Designing a nanobody against ThiS

An arginine on one of the target's strands offers a binder both a positive charge to pair with and a long stem to lie against. It shares the site with exposed phenylalanines, another arginine and a valine near the tail. The target is the thiamine biosynthesis protein ThiS from Desulfovibrionales, and the binder is a nanobody.

Target sequence: MRIEVQCFATLASHTPQGGSMDVVEGTTIEKLIEMLNIDKNEVRLVFVNGKNQADWSFRIHPGDRIGIFPPVGGG

Starting nanobody: EVQLVESGGGTVQPGGSLRLSCEVSGTSFDVLLEGWDRQAPGKQRELVATILDDGVTEYADSVKGRFAISRDKDKNTVYLEMNNLKPEDTAVYYCDVYKDDLEEGRIRESWGQGTQVTVSS

Every structure and binding outcome here is a computed prediction, with no experiment behind it. Numbering runs sequentially along each chain and follows no antibody scheme. Target residues are labelled as such, and all others belong to the binder, whose recognition loops are CDR1, CDR2 and CDR3. Each variant is built from and compared with the parent, the best design so far.

1. In CDR3, D100 rests against target G50 and forms a salt bridge with target R65. Can you tell me whether D100H improves affinity? Result: No, predicted affinity drops sharply, and the parent stays. The variant cannot be placed reliably on the target. Histidine is bulkier and mostly neutral, so losing the negative partner for the arginine is a likely cause.

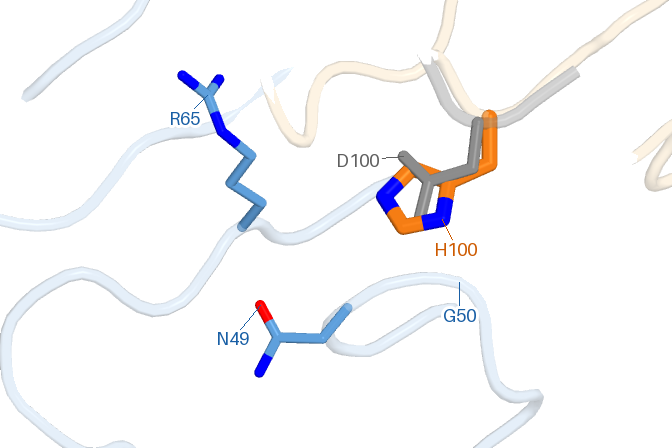
D100H near target N49, G50 and R65, with the old side chain gray, the new one orange and target residues blue. In every panel, a dashed line is a polar contact in that particular model; some don't hold up in repeat predictions, and the text doesn't count them.

2. Would you expect D100E, at that same contact with target G50 and R65, to help the binder engage? Result: No, modelled engagement seems unaffected, and the parent is kept. Glutamate preserves the salt bridge and leans on target R65 instead of target G50, while framework L47 loses its backbone hydrogen bond with target G73. Charge appears to matter more here than length.

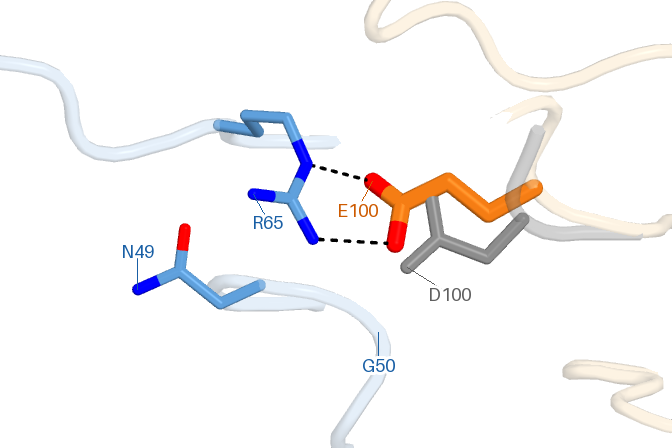
D100E beside target N49, G50 and R65.

3. L52 in CDR2 lies against target L45 and F47, while D54 has no lasting contact. I107 in CDR3 touches target F8, and its backbone hydrogen-bonds to target Q6. What is the expected outcome of L52A+D54S+I107L? Result: Binding is predicted to diminish, and the variant is set aside. With no dependable model of the complex, the contacts cannot say which substitution is responsible.

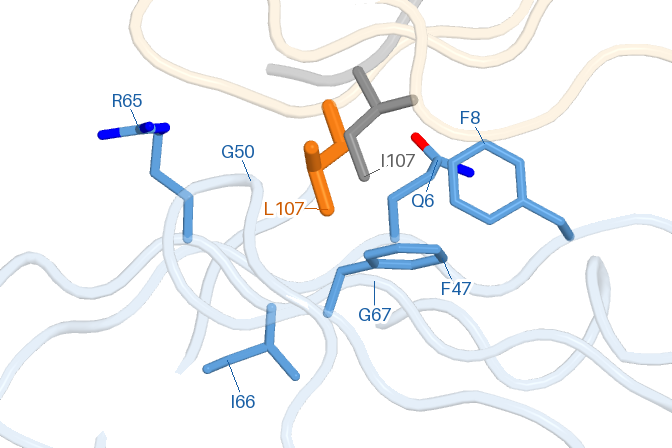
I107L among target Q6, F8, F47 and R65.

4. Besides L52 on target L45 and F47, consider CDR3, where L102 grazes target R65 and R106 grazes target Q6 and R65. Does L52W+L102T+R106N improve affinity? Result: No, computed affinity falls steeply, so the parent remains. No trustworthy bound arrangement emerges. Tryptophan may be too large for the leucine's space, though the CDR3 substitutions could also contribute.

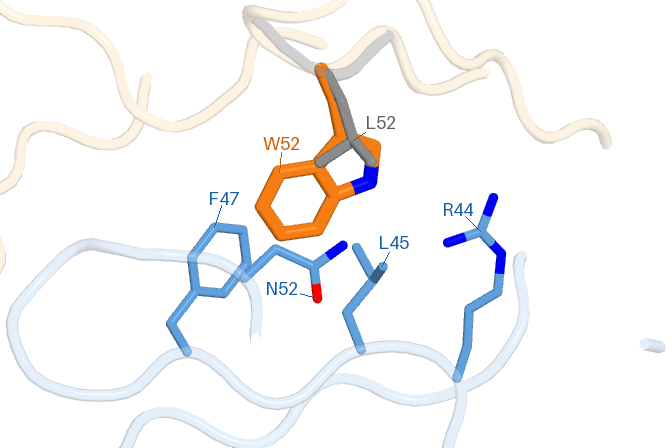
L52W laid onto the parent's pose, with target R44, L45, F47 and N52.

5. T57 in CDR2 has no regular partner, Y98 in CDR3 sits against target F8 and F69, and D100 pairs with target R65. Should T57W+Y98I+D100E help engagement? Result: No, it is predicted to hinder engagement severely and is dropped. The binder's placement becomes uncertain. Since D100E alone is tolerated, suspicion falls on the lost aromatic ring at 98, the added bulk at 57, or both.

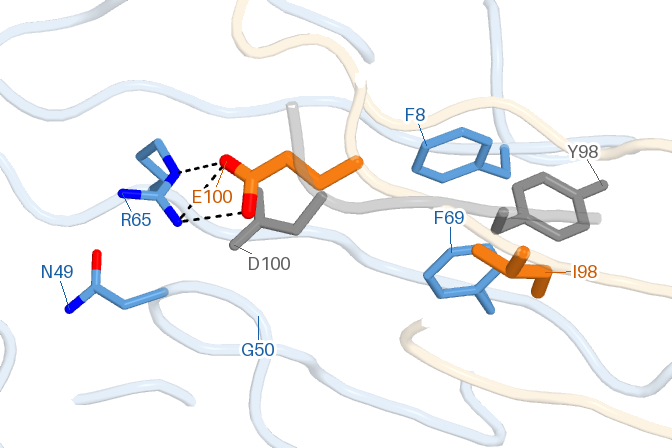
D100E and Y98I with target F8, G50, R65 and F69.

6. E58 in CDR2 touches target V72 and forms a salt bridge with target R44, much as D100 does with target R65. What should we expect of E58Q+D100E? Result: Predicted binding weakens, and the parent stands. The new contacts cannot be read reliably. Glutamine keeps glutamate's size without its charge, and because D100E alone changes little, losing the charge pair with target R44 is the likelier cause.

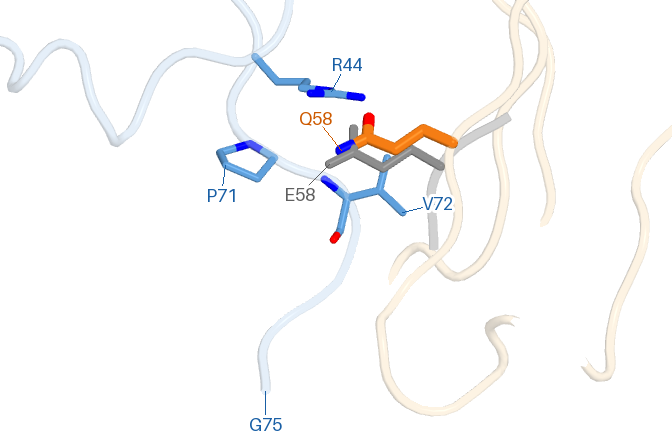
E58Q near target R44, P71, V72 and G75.

7. Return to Y98, against target F8 and F69, and D100, paired with target R65. Could you say whether Y98W+D100E improves affinity? Result: No, predicted affinity is steady, so neither substitution is adopted. Tryptophan meets the same phenylalanines, and glutamate holds the salt bridge. A large aromatic face at 98 seems to suit this patch, whether tyrosine or tryptophan supplies it.

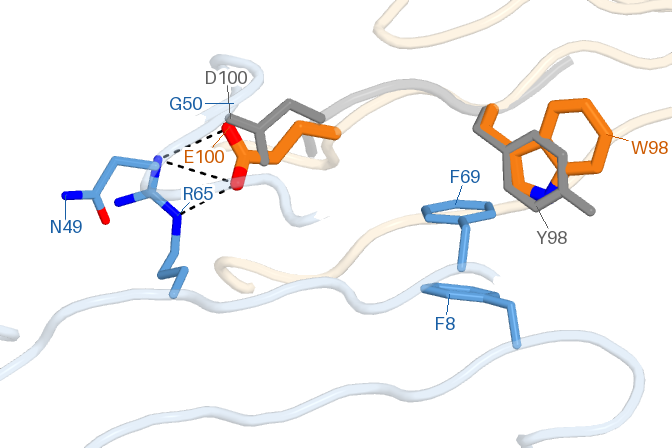
D100E and Y98W with target F8, G50, R65 and F69.

8. In CDR3, G105 just brushes target E4 and R65, and R106 brushes target Q6 and R65. Would you expect G105W+R106N to help? Result: No, modelled engagement suffers, and we keep the parent. The variant finds no convincing position on the target. A bulky ring might crowd the loop, or the arginine might be missed, but these effects are not separated.

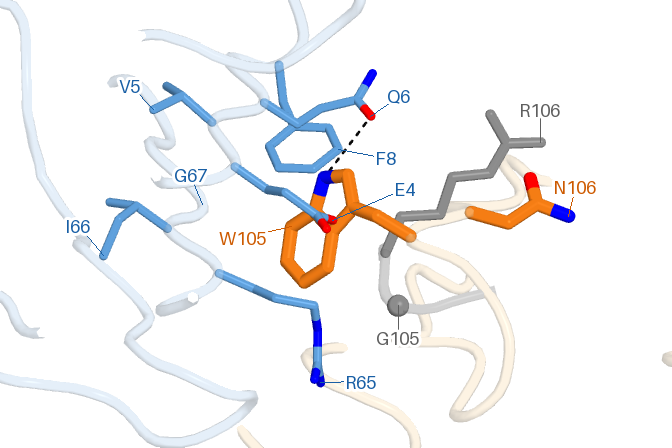
G105W and R106N near target E4, Q6, F8 and R65.

9. I107 sets its side chain against target F8 while its backbone bonds to target Q6. What is the expected outcome of I107V? Result: Computed binding diminishes, so isoleucine stays. The bound geometry is too uncertain to describe. Valine keeps the branch next to the backbone but has one carbon fewer, which suggests that isoleucine's full shape is needed to fill this spot.

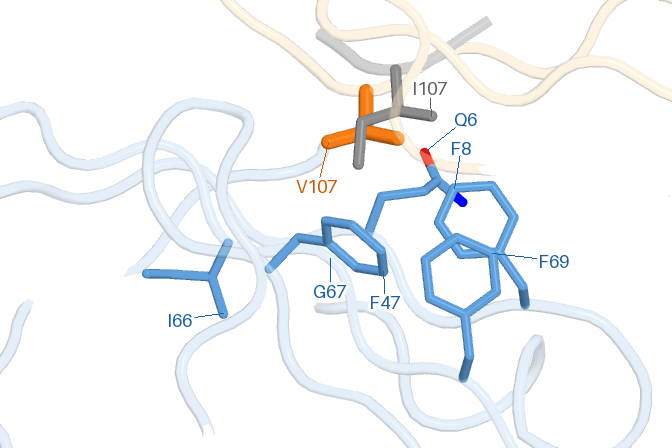
I107V among target Q6, F8, F47 and F69.

10. L32 in CDR1 covers target F47 and G50, E58 pairs with target R44, and I107 meets target Q6 and F8. Can you tell whether L32P+E58L+I107F improves affinity? Result: No, predicted affinity drops greatly, and the variant is discarded. No credible complex is obtained. Proline restricts the backbone, leucine removes a charge and phenylalanine adds bulk, and any of these could disturb the interface.

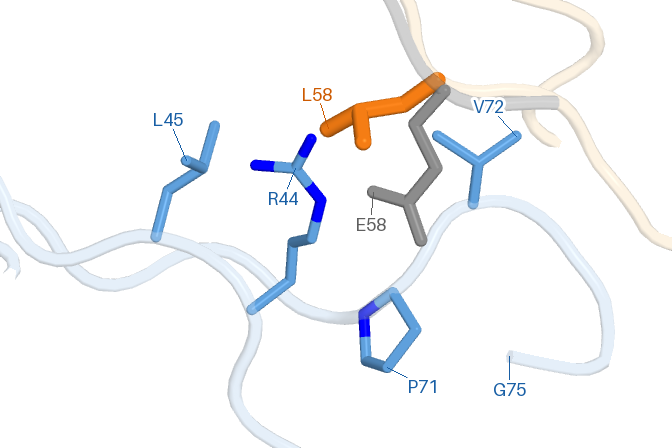
E58L laid onto the parent's pose, with target R44, L45, P71 and V72.

11. G105 has no side chain and only skims target E4 and R65. Would you expect G105R to help the binder engage? Result: Yes, it is predicted to help, and this variant becomes the parent. R105 hydrogen-bonds to the backbone of target G63 and lies along target R65. That brings like charges close together, but the added contact apparently outweighs the repulsion.

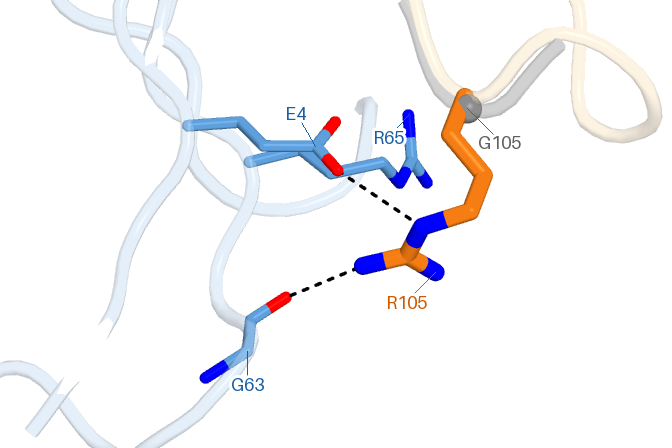
G105R with target E4, G63 and R65.

12. T50 in CDR2 rests on target V72. What binding outcome do you expect from T50V? Result: Predicted binding diminishes, and threonine is retained. Valine still touches target V72, but L33 loses contact with target L45, and E58 loses a hydrogen bond that it makes in the parent to the backbone of target V72. Replacing a hydroxyl with a methyl may shift how the binder sits, even though the local partner is hydrophobic.

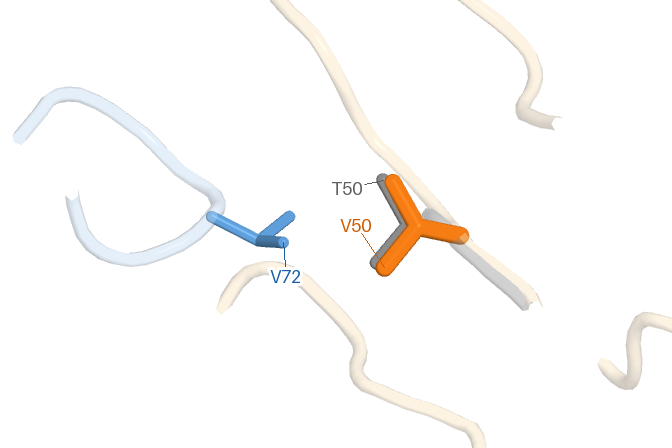
T50V beside target V72.

13. V56 in CDR2 makes glancing contact with target R44, while R105 bonds to target G63 and lies along target R65. Does V56T+R105F improve affinity? Result: No, computed affinity drops, leaving the parent in place. The model gives no firm placement. Phenylalanine cannot make arginine's side-chain hydrogen bonds, which is a plausible cost, although V56T may share the blame.

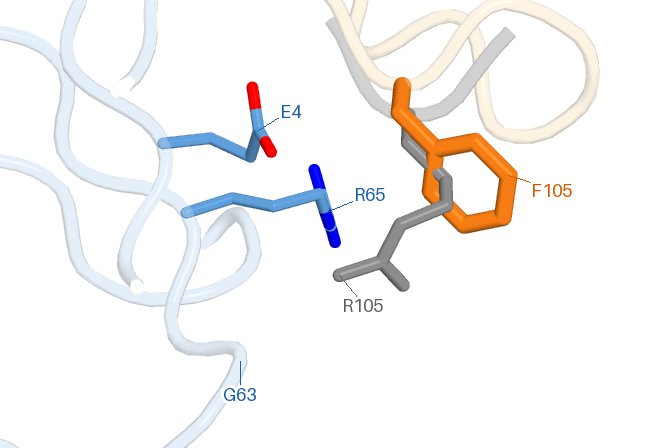
R105F with target E4, G63 and R65.

14. In CDR1, S28 has no persistent contact and L33 touches target L45 and F69. E58 pairs with target R44, touches target P71 and bonds to the backbone of target V72. Should S28G+L33I+E58D help engagement? Result: Yes, modelled engagement improves, and all three pass into the new parent. G28 stays out of contact, I33 adds target F47, and D58 keeps the salt bridge and hydrogen bond while leaving target P71. R105 trades its bond to target G63 for one from its own backbone to target R65, R106 settles against target Q6, and I107 reaches target F69. Fuller hydrophobic coverage may explain the gain, but no single substitution can claim it.

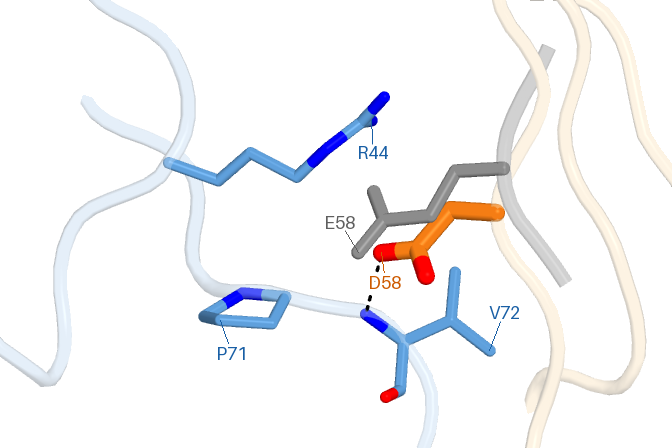
E58D near target R44, P71 and V72.

15. In this parent, L52 touches target L45, and its neighbour D53 has no consistent partner. What is the expected outcome of L52A+D53N? Result: Binding is predicted to improve, and the pair is carried forward. A52 still meets target L45, and N53 hydrogen-bonds to the backbone of target G50. D54 now touches and bonds to target N52, and the T57 backbone bonds to target R44. Meanwhile, R105 loses its backbone bond to target R65, and I107 leaves target F69. A smaller side chain and one less charge may together let CDR2 settle closer.

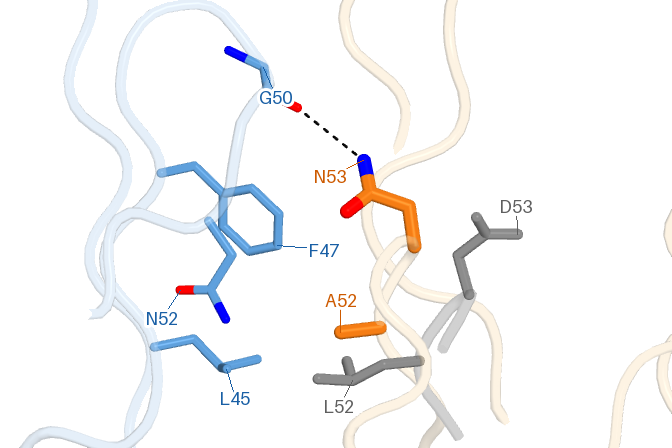
L52A and D53N with target L45, F47, G50 and N52.

16. Y98 still lies against target F8 and F69, and I107 still touches target F8 and bonds to target Q6. Could you tell me whether Y98H+I107L improves affinity? Result: No, predicted affinity falls a long way, and the parent is unchanged. H98 touches both phenylalanines, and L107 touches target Q6 and F8 but lacks the backbone hydrogen bond. That missing bond or the smaller, more polar ring at 98 could be responsible.

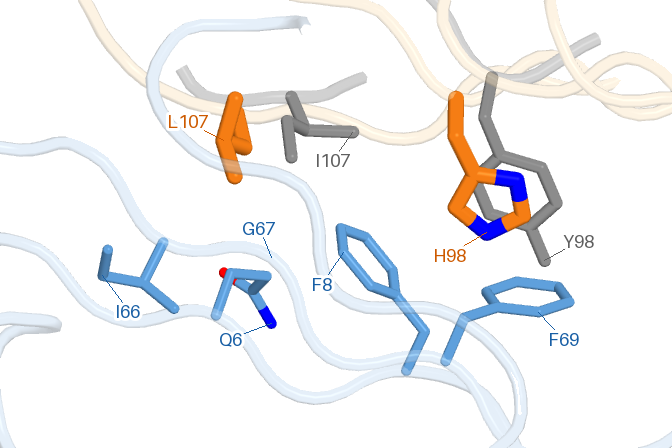
I107L and Y98H among target Q6, F8, G67 and F69.

17. Would you expect I107L alone to help, at that same contact with target Q6 and F8? Result: No, it is predicted to hinder engagement greatly, so isoleucine remains. L107 touches target F8, I66 and G67, again without the bond to target Q6. Elsewhere, L47 and T50 reach target F69 and R106 bonds to the backbone of target G18, while D54 and R105 no longer rest against target N52 and R65, respectively. Moving the side chain's branch point appears to unsettle the wider interface, and could suffice to explain the previous variant.

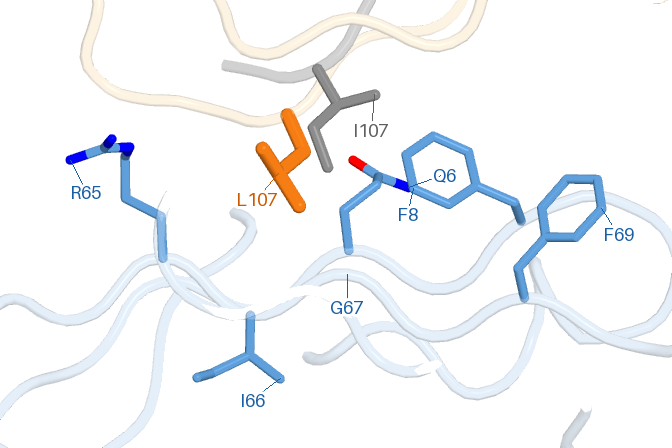
I107L among target Q6, F8, I66, G67 and F69.

18. Y59 in CDR2 only grazes target V72. What should we expect of Y59R? Result: Predicted binding is essentially unchanged, and the parent is kept. Arginine makes only faint contact with target V72 and G73. This position probably lies too near the edge of the interface for either side chain to contribute much.

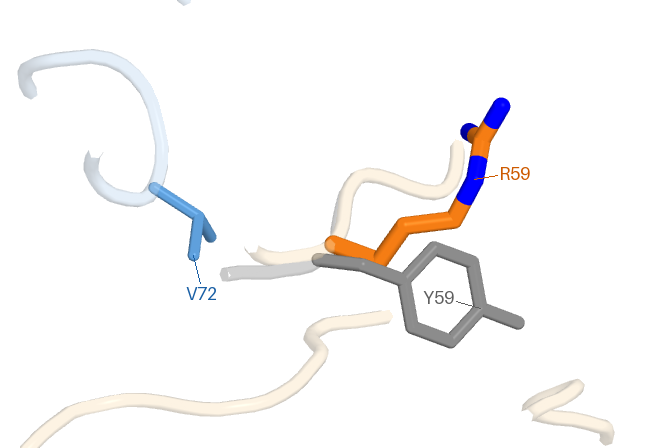
Y59R beside target V72.

The best design overall is variant 15, which carries S28G+L33I+L52A+D53N+E58D+G105R. It is predicted to bind far better than the starting nanobody, with moderate confidence in the modelled interface.

Final sequence: EVQLVESGGGTVQPGGSLRLSCEVSGTGFDVLIEGWDRQAPGKQRELVATIANDGVTDYADSVKGRFAISRDKDKNTVYLEMNNLKPEDTAVYYCDVYKDDLEERRIRESWGQGTQVTVSS

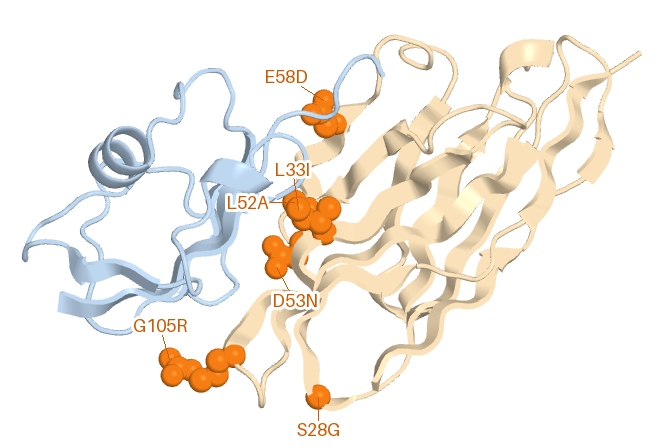
The whole final complex, with the target pale blue, the binder pale orange and side chains that differ from the start as orange spheres.

What, then, does this target want from a binder? The predictions favor closely fitted hydrophobic side chains across its strands: L32 and I33 over the patch formed by target L45, F47 and F69, tyrosine or tryptophan at 98 against target F8 and F69, and isoleucine at 107, with its backbone bonded to target Q6. L47 and T50 cover target V72.

Around that core, they favor an acid for each target arginine, at 58 for target R44 and at 100 for target R65, and either aspartate or glutamate can form these bridges. Arginine suits 105 despite the nearby like charge, and R106 pairs with target E4 in the final model. In CDR2, a small A52 together with a neutral N53 accompanies new hydrogen bonds to target R44, G50 and N52.

The predictions argue against removing the charge at 100, and probably at 58. Large aromatics at 52 and 105 are suspect, though they appear only alongside other substitutions. Finally, avoid assuming that similar side chains are interchangeable: T50V and I107V each weaken predicted binding, and I107L weakens it greatly.